# Substitutions in a nanobody against a Burkholderiales ADP-ribosyl-(dinitrogen reductase) hydrolase

The target was ADP-ribosyl-(dinitrogen reductase) hydrolase from Burkholderiales, or possibly one domain of it.

Target sequence: MLVISEKIRQKIGDPSHGSVTDREVRECFLNRCGRVVCDDREEHRTDPATVWFVAETHVGRLLKIVYVEDEENIYLKTAYPATKTIQDIFDLHGN

Starting nanobody (VHH), numbered sequentially along the chain: QVQLQESGGGLVQAGGSLRLSCAASGNTSRLNLMGWYRQAPGKEREFVAAINRGGRTAYADSVKGRFTISRDNAKNTVYLQMNSLKPEDTAVYYCASILSGYWGQGTQVTVSS

Folding the sequences together gives this model.
Amino acid sequence: MLVISEKIRQKIGDPSHGSVTDREVRECFLNRCGRVVCDDREEHRTDPATVWFVAETHVGRLLKIVYVEDEENIYLKTAYPATKTIQDIFDLHGN
Amino acid sequence: QVQLQESGGGLVQAGGSLRLSCAASGNTSRLNLMGWYRQAPGKEREFVAAINRGGRTAYADSVKGRFTISRDNAKNTVYLQMNSLKPEDTAVYYCASILSGYWGQGTQVTVSS
């Protein structure tokens, strides 16, 4: 189950953070390719690991989605528009 | 546990060329996506170029066609060939292991008109 806390909802919805809605996040999870990138920085390692991907909303808006997953839930950590750099890094990681 | 060391920076006239090197040492087995960023005074650090272990590359639009990133996996070294340099290329250039979060200390590039 996708969990978006009120704190996270307020953060991602802020115009300075990209005005991302809960609906847009859910659309990205539906449209994702399935490949994720792990945050492999030693000082930021988590258990479960924090991962991210780039996907489109239904209208084609590209977002970076960051989450952690346990056995029952996916917890959104942040979401914001994917810059060209973020898109390039995502594309280079798996290919 | 990984150290990145840049070299090759300096002062060059507009239109000139420089070649930067980034030598990686330590536990380099996890180094896949490598790249260069730069930071001009008063500005945020910005992406310049990236290269994966297989040799695929990406560039910022502002440097495409002028800069070439390359790597030598046997030497654990990444290069940035910078041609047709412009005053706006003036910055501290940082080598990075993009997904692992290791950074070099930076090398200054100054392009005079």

All structures and binding outcomes described here were predicted by computation, and none was measured.

## CDR1 and CDR2 around the target helix

In step 1, the L33I substitution in CDR1 was predicted to increase the binder's affinity for the target. The original leucine lay against I89 and L92, nonpolar residues on a helix of the target. Isoleucine kept both contacts and also reached target H93. Elsewhere in the binder, N52 gained a contact with target L92, while L99 lost its contact with target H93.

Leucine and isoleucine have the same volume, but isoleucine branches closer to the backbone, so the gain probably came from a shape better suited to the helix surface. The L33I variant became the working design.

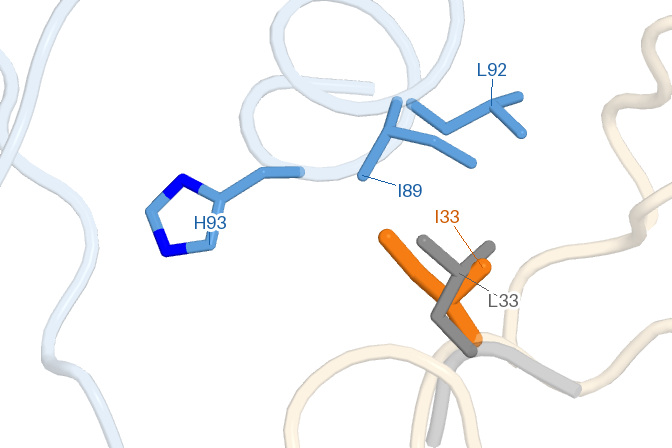
Binder substitution L33I is shown with target I89, L92 and H93, with the old side chain in gray, the new one in orange and the target residues in blue. Dashes in these pictures mark polar contacts in a single prediction; the text counts only contacts that most of the models share.

In step 2, the CDR2 variant N52F gave a large loss in predicted affinity. Binder N52 had rested against target L92 and formed hydrogen bonds to the backbone of that residue and to target N95. With phenylalanine, the binder could not be placed reliably on the target. An aromatic ring cannot replace the hydrogen bonds of an amide and needs much more room, and either difference may have contributed. The working design kept N52.

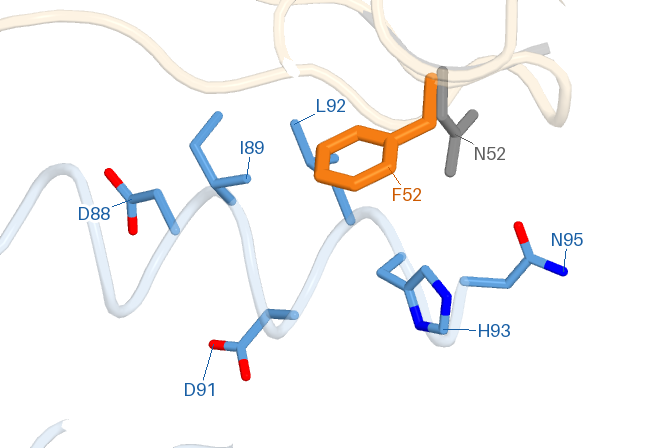
The N52F variant is laid onto the earlier design's pose, with target D88, I89, D91, L92, H93 and N95 drawn.

In step 3, the R53I variant roughly tied with the working design on predicted affinity. Although this CDR2 position directly followed binder N52, neither arginine nor isoleucine made a persistent contact with the target. That probably explained why exchanging a positive charge for a nonpolar group mattered so little. The substitution was not carried forward.

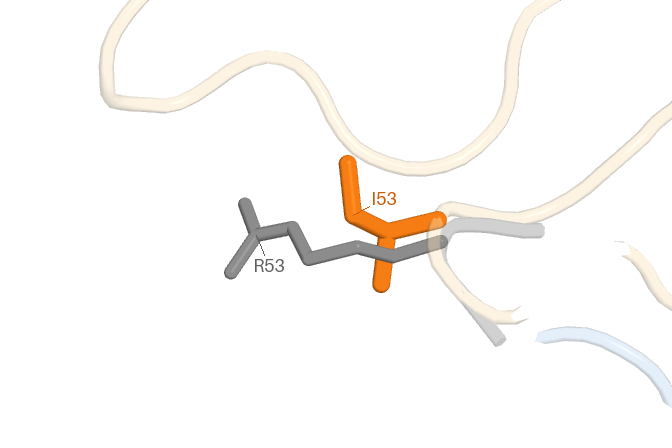
Binder substitution R53I is shown, with no target residue close enough to be drawn.

Step 4, I33F in CDR1, was a probable impairment, with a large drop in computed affinity. Where isoleucine had fitted against target I89, L92 and H93, phenylalanine left the complex without a dependable predicted arrangement. Both side chains are hydrophobic, so nonpolar character alone appeared insufficient here. The rigid ring was likely too bulky for the space between CDR1 and the helix, and I33 was retained.

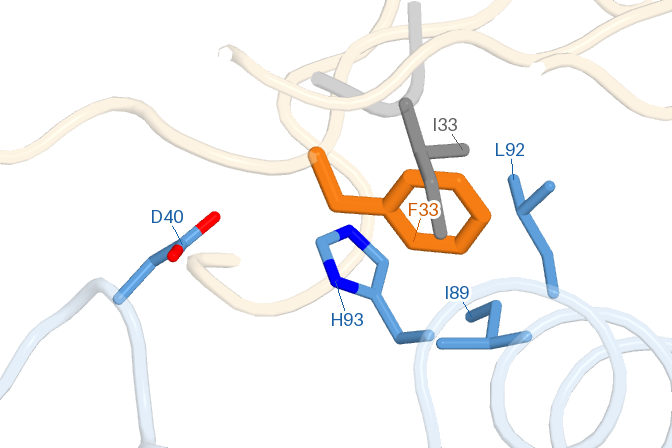
Binder substitution I33F is shown with target D40, I89, L92 and H93.

Step 5 introduced N32I, which brought essentially no change from the working design in predicted binding. Neither the old nor the new side chain at this CDR1 position engaged the target consistently. As with binder position 53, an added hydrophobic group seemed to offer nothing without a target surface to cover, even directly beside an interface residue. The working design kept N32.

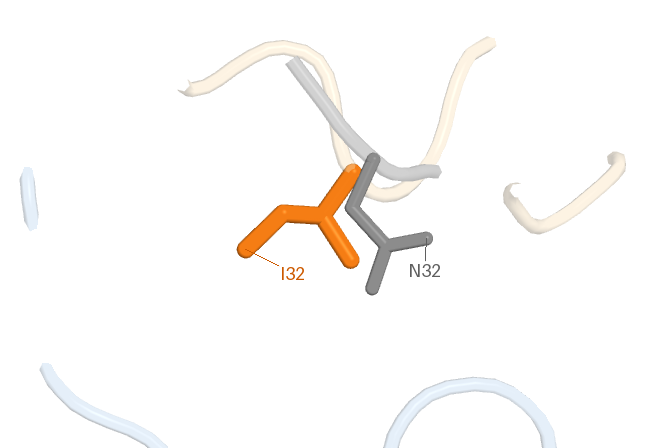
Binder substitution N32I is shown, with no target residue near enough to appear.

In step 6, the A50V substitution in CDR2 was predicted to decrease the binder's affinity sharply. The alanine had only grazed target I89 and L92, and the valine variant yielded no trustworthy model of the complex. Such light contact can suggest a cavity waiting to be filled. Here it more likely reflected a narrow space in which a methyl group fitted and a branched side chain did not. The alanine was kept.

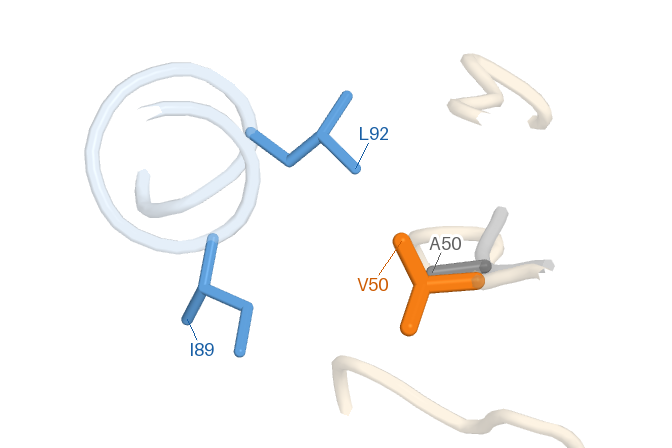
Binder substitution A50V is shown with target I89 and L92.

## CDR3 between the target's loop and helix

In step 7, the CDR3 variant L99D showed a large predicted loss of affinity. Leucine had made a nonpolar contact with V37 in a target loop. Aspartate gave this up, lay against target H93 and hydrogen-bonded to it, while its backbone formed a hydrogen bond with the backbone of target D40. Binder R56 also gained hydrogen bonds to the backbone of target D91 and G94, but binder I33 lost contact with target I89.

The new polar interactions apparently did not repay the lost hydrophobic contacts, perhaps because removing water from a carboxylate is costly. The working design retained L99.

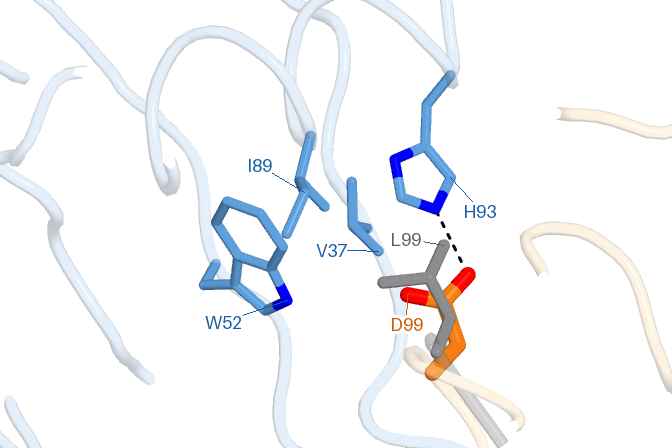
Binder substitution L99D is shown with target V37, W52, I89 and H93.

In step 8, the I98V variant came out about level with the working design on modelled affinity. Isoleucine at this CDR3 position touched target I89, and valine did the same. Valine is one carbon smaller but is likewise nonpolar and branched next to the backbone, which suggested that the extra carbon contributed little. The substitution was not adopted.

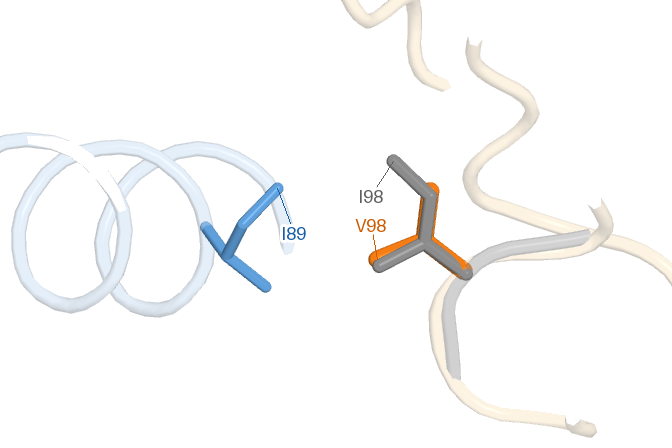
Binder substitution I98V is shown with target I89.

## CDR2 and CDR1 near the end of the target helix

Step 9, N52D, was a probable impairment of binding, and the predicted effect was large. The binder's asparagine had hydrogen-bonded to target N95 and the backbone of target L92, whereas no binding mode could be assigned with confidence to the aspartate variant. Aspartate is nearly the same size as asparagine, so crowding was an unlikely cause. It carries a negative charge and lacks the amide's hydrogen-bond donor, making it a poor partner for backbone carbonyl oxygens. The result suggested a need for a neutral donor, and N52 stayed.

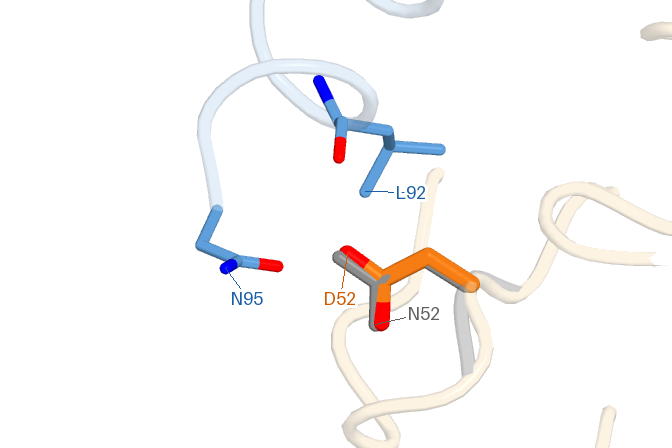
The N52D variant is laid onto the earlier design's pose, with target L92 and N95 drawn.

Step 10 introduced N52S, a regression from the working design in predicted affinity, though a smaller one than N52F or N52D. Serine only brushed target L92 and N95, and the asparagine's hydrogen bonds were gone. Binder L99 gained a backbone-to-backbone hydrogen bond with target D40, which did not make up the difference.

Serine is neutral and can donate a hydrogen bond, but it was probably too short to reach the same partners. Taken together, the variants at position 52 implied that both the length and the chemistry of asparagine mattered, and it was again retained.

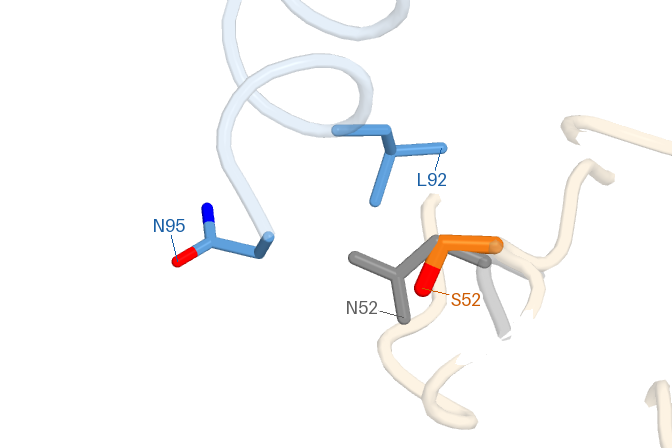
Binder substitution N52S is shown with target L92 and N95.

In step 11, the I33S change in CDR1 greatly decreased the binder's computed affinity for the target. The isoleucine had covered target I89, L92 and H93, and with serine the prediction did not settle on a credible complex. A small hydroxyl-bearing side chain offers little surface to a largely nonpolar patch. Read alongside the leucine and phenylalanine results, this pointed to a preference for a medium-sized aliphatic residue. I33 remained in the working design.

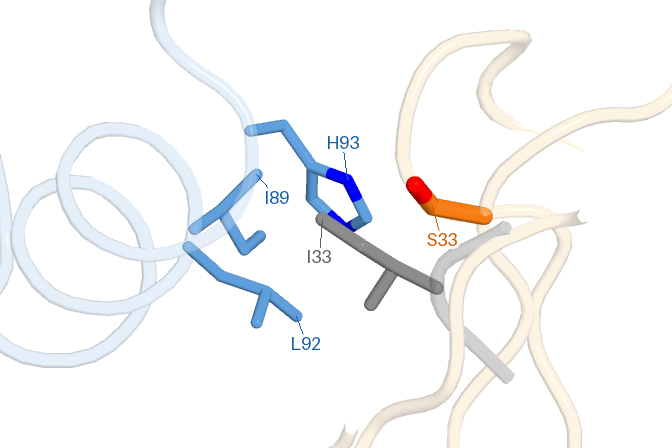
Binder substitution I33S is shown with target I89, L92 and H93.

In step 12, variant R53T gave approximate parity in predicted affinity. Threonine, like the arginine it replaced, formed no lasting contact with the target. Charged, nonpolar and small polar side chains had now performed alike at this CDR2 position, consistent with a site outside the binding surface. The working design kept R53.

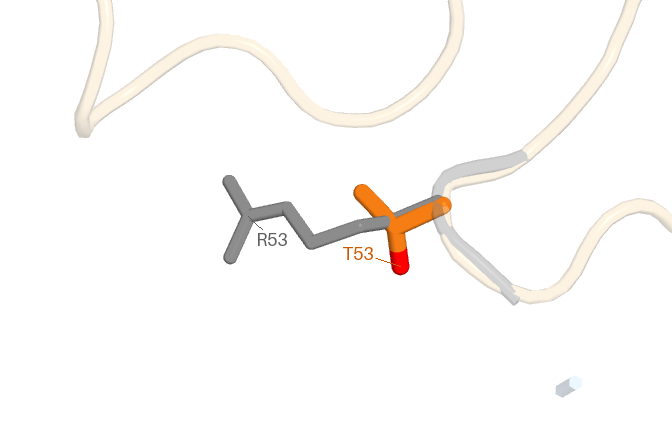
Binder substitution R53T is shown, with no target residue close enough to be drawn.

## CDR3 and CDR2 along the target's loops and helix

In step 13, the CDR3 variant L99V lost heavily to the working design on predicted affinity. Valine still met target V37, as leucine had, so the contacts did not explain the result. One possibility was that the shorter side chain filled the space less completely. Removing a carbon had been tolerated at neighboring binder position 98, but that tolerance did not extend to position 99, which remained leucine.

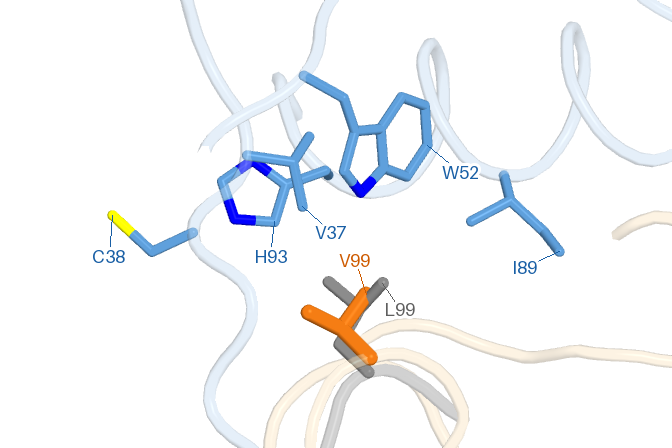
Binder substitution L99V is shown with target V37, C38, W52, I89 and H93.

Step 14, A50I in CDR2, was a probable impairment, with much weaker binding expected. Isoleucine pressed against target D88, I89 and L92, whereas alanine had made only glancing contact with I89 and L92. The added contacts therefore gave no warning of the loss. Since valine had also fared badly, the simplest inference was that a larger, branched residue here kept the helix from seating well against the rest of the binder. A50 was retained.

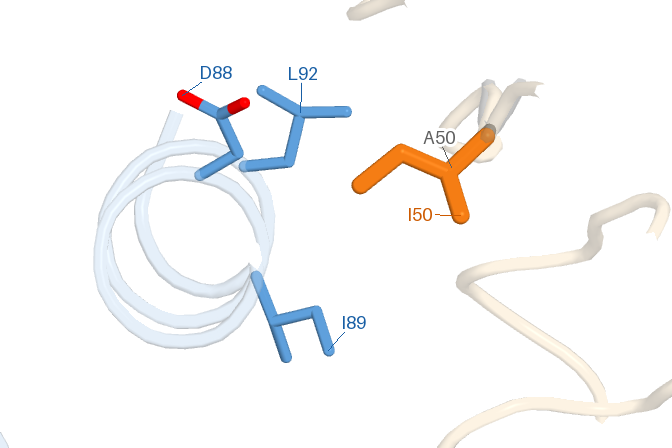
Binder substitution A50I is shown with target D88, I89 and L92.

Step 15 introduced L99Q in CDR3, a large regression from the working design in modelled affinity. Glutamine preserved the contact with target V37. Binder R56 gained a hydrogen bond to the backbone of target D91 and a contact with target L92, while binder I33 lost its contact with target I89, as it had with L99D.

Glutamine is uncharged, so charge alone could not account for the losses at position 99, and the valine result showed that polarity alone could not either. The site appeared to need both the shape and the hydrophobicity of leucine, which was kept.

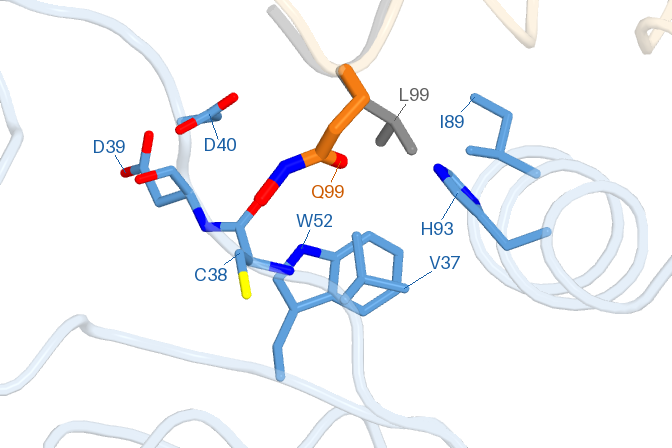
Binder substitution L99Q is shown with target V37, C38, D39, D40, W52, I89 and H93.

In step 16, the R56Y substitution in CDR2 was predicted to increase the binder's affinity for the target. Arginine had lain alongside target N95 and hydrogen-bonded to its backbone. Tyrosine stayed against N95 without that hydrogen bond, so the contacts at this position did not by themselves explain the gain. A flat ring may have offered N95 a better surface, and tyrosine has less flexibility to lose on binding than arginine. R56Y was carried into the working design.

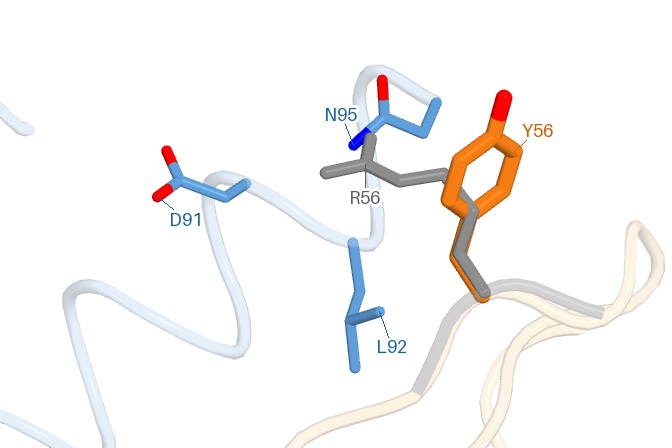
Binder substitution R56Y is shown with target D91, L92 and N95.

## The whole interface

The best design overall was L33I/R56Y. Its predicted binding was far better than that of the starting nanobody, and its interface was modelled with confidence.

Final sequence: QVQLQESGGGLVQAGGSLRLSCAASGNTSRLNIMGWYRQAPGKEREFVAAINRGGYTAYADSVKGRFTISRDNAKNTVYLQMNSLKPEDTAVYYCASILSGYWGQGTQVTVSS

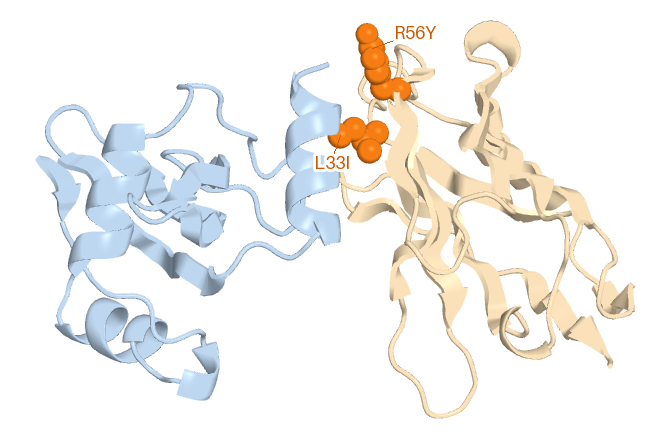
The whole final complex is shown with the target in pale blue, the binder in pale orange and the side chains changed by L33I/R56Y as orange spheres.

In this model, binder I33 lay against target I89, L92 and H93. Binder I98 and L99 also met target I89, with L99 extending to target V37. Binder N52 touched target L92 and hydrogen-bonded to the backbone of target L92 and N95, while binder Y56 rested against that same N95.

Further along the helix, binder F47 contacted target T85 and binder A58 contacted target D88. Target K84 formed a salt bridge with binder D61 and a hydrogen bond with the backbone of binder Y59. On the loop side, binder R30 formed a salt bridge with target D40, and binder Y102 hydrogen-bonded to target E42. Like charges lay close together at binder K64 and target K84, and at binder R30 and target R45. None of these binder positions was varied, so their contributions remained untested.

Overall, the predictions favored a binder that covered the target's I89, L92 and V37 with closely fitting aliphatic side chains: isoleucine at position 33, leucine at 99, and either isoleucine or valine at 98. They also favored a small alanine at 50, the neutral amide of asparagine at 52 to engage the target backbone, and tyrosine over arginine at 56. Binder positions 32 and 53 were indifferent to the substitutions tried. The predictions argued against an aromatic or small polar residue at 33, branched bulk at 50, an acidic, aromatic or shortened side chain at 52, and a shorter or polar residue at 99, even where the change added contacts or hydrogen bonds.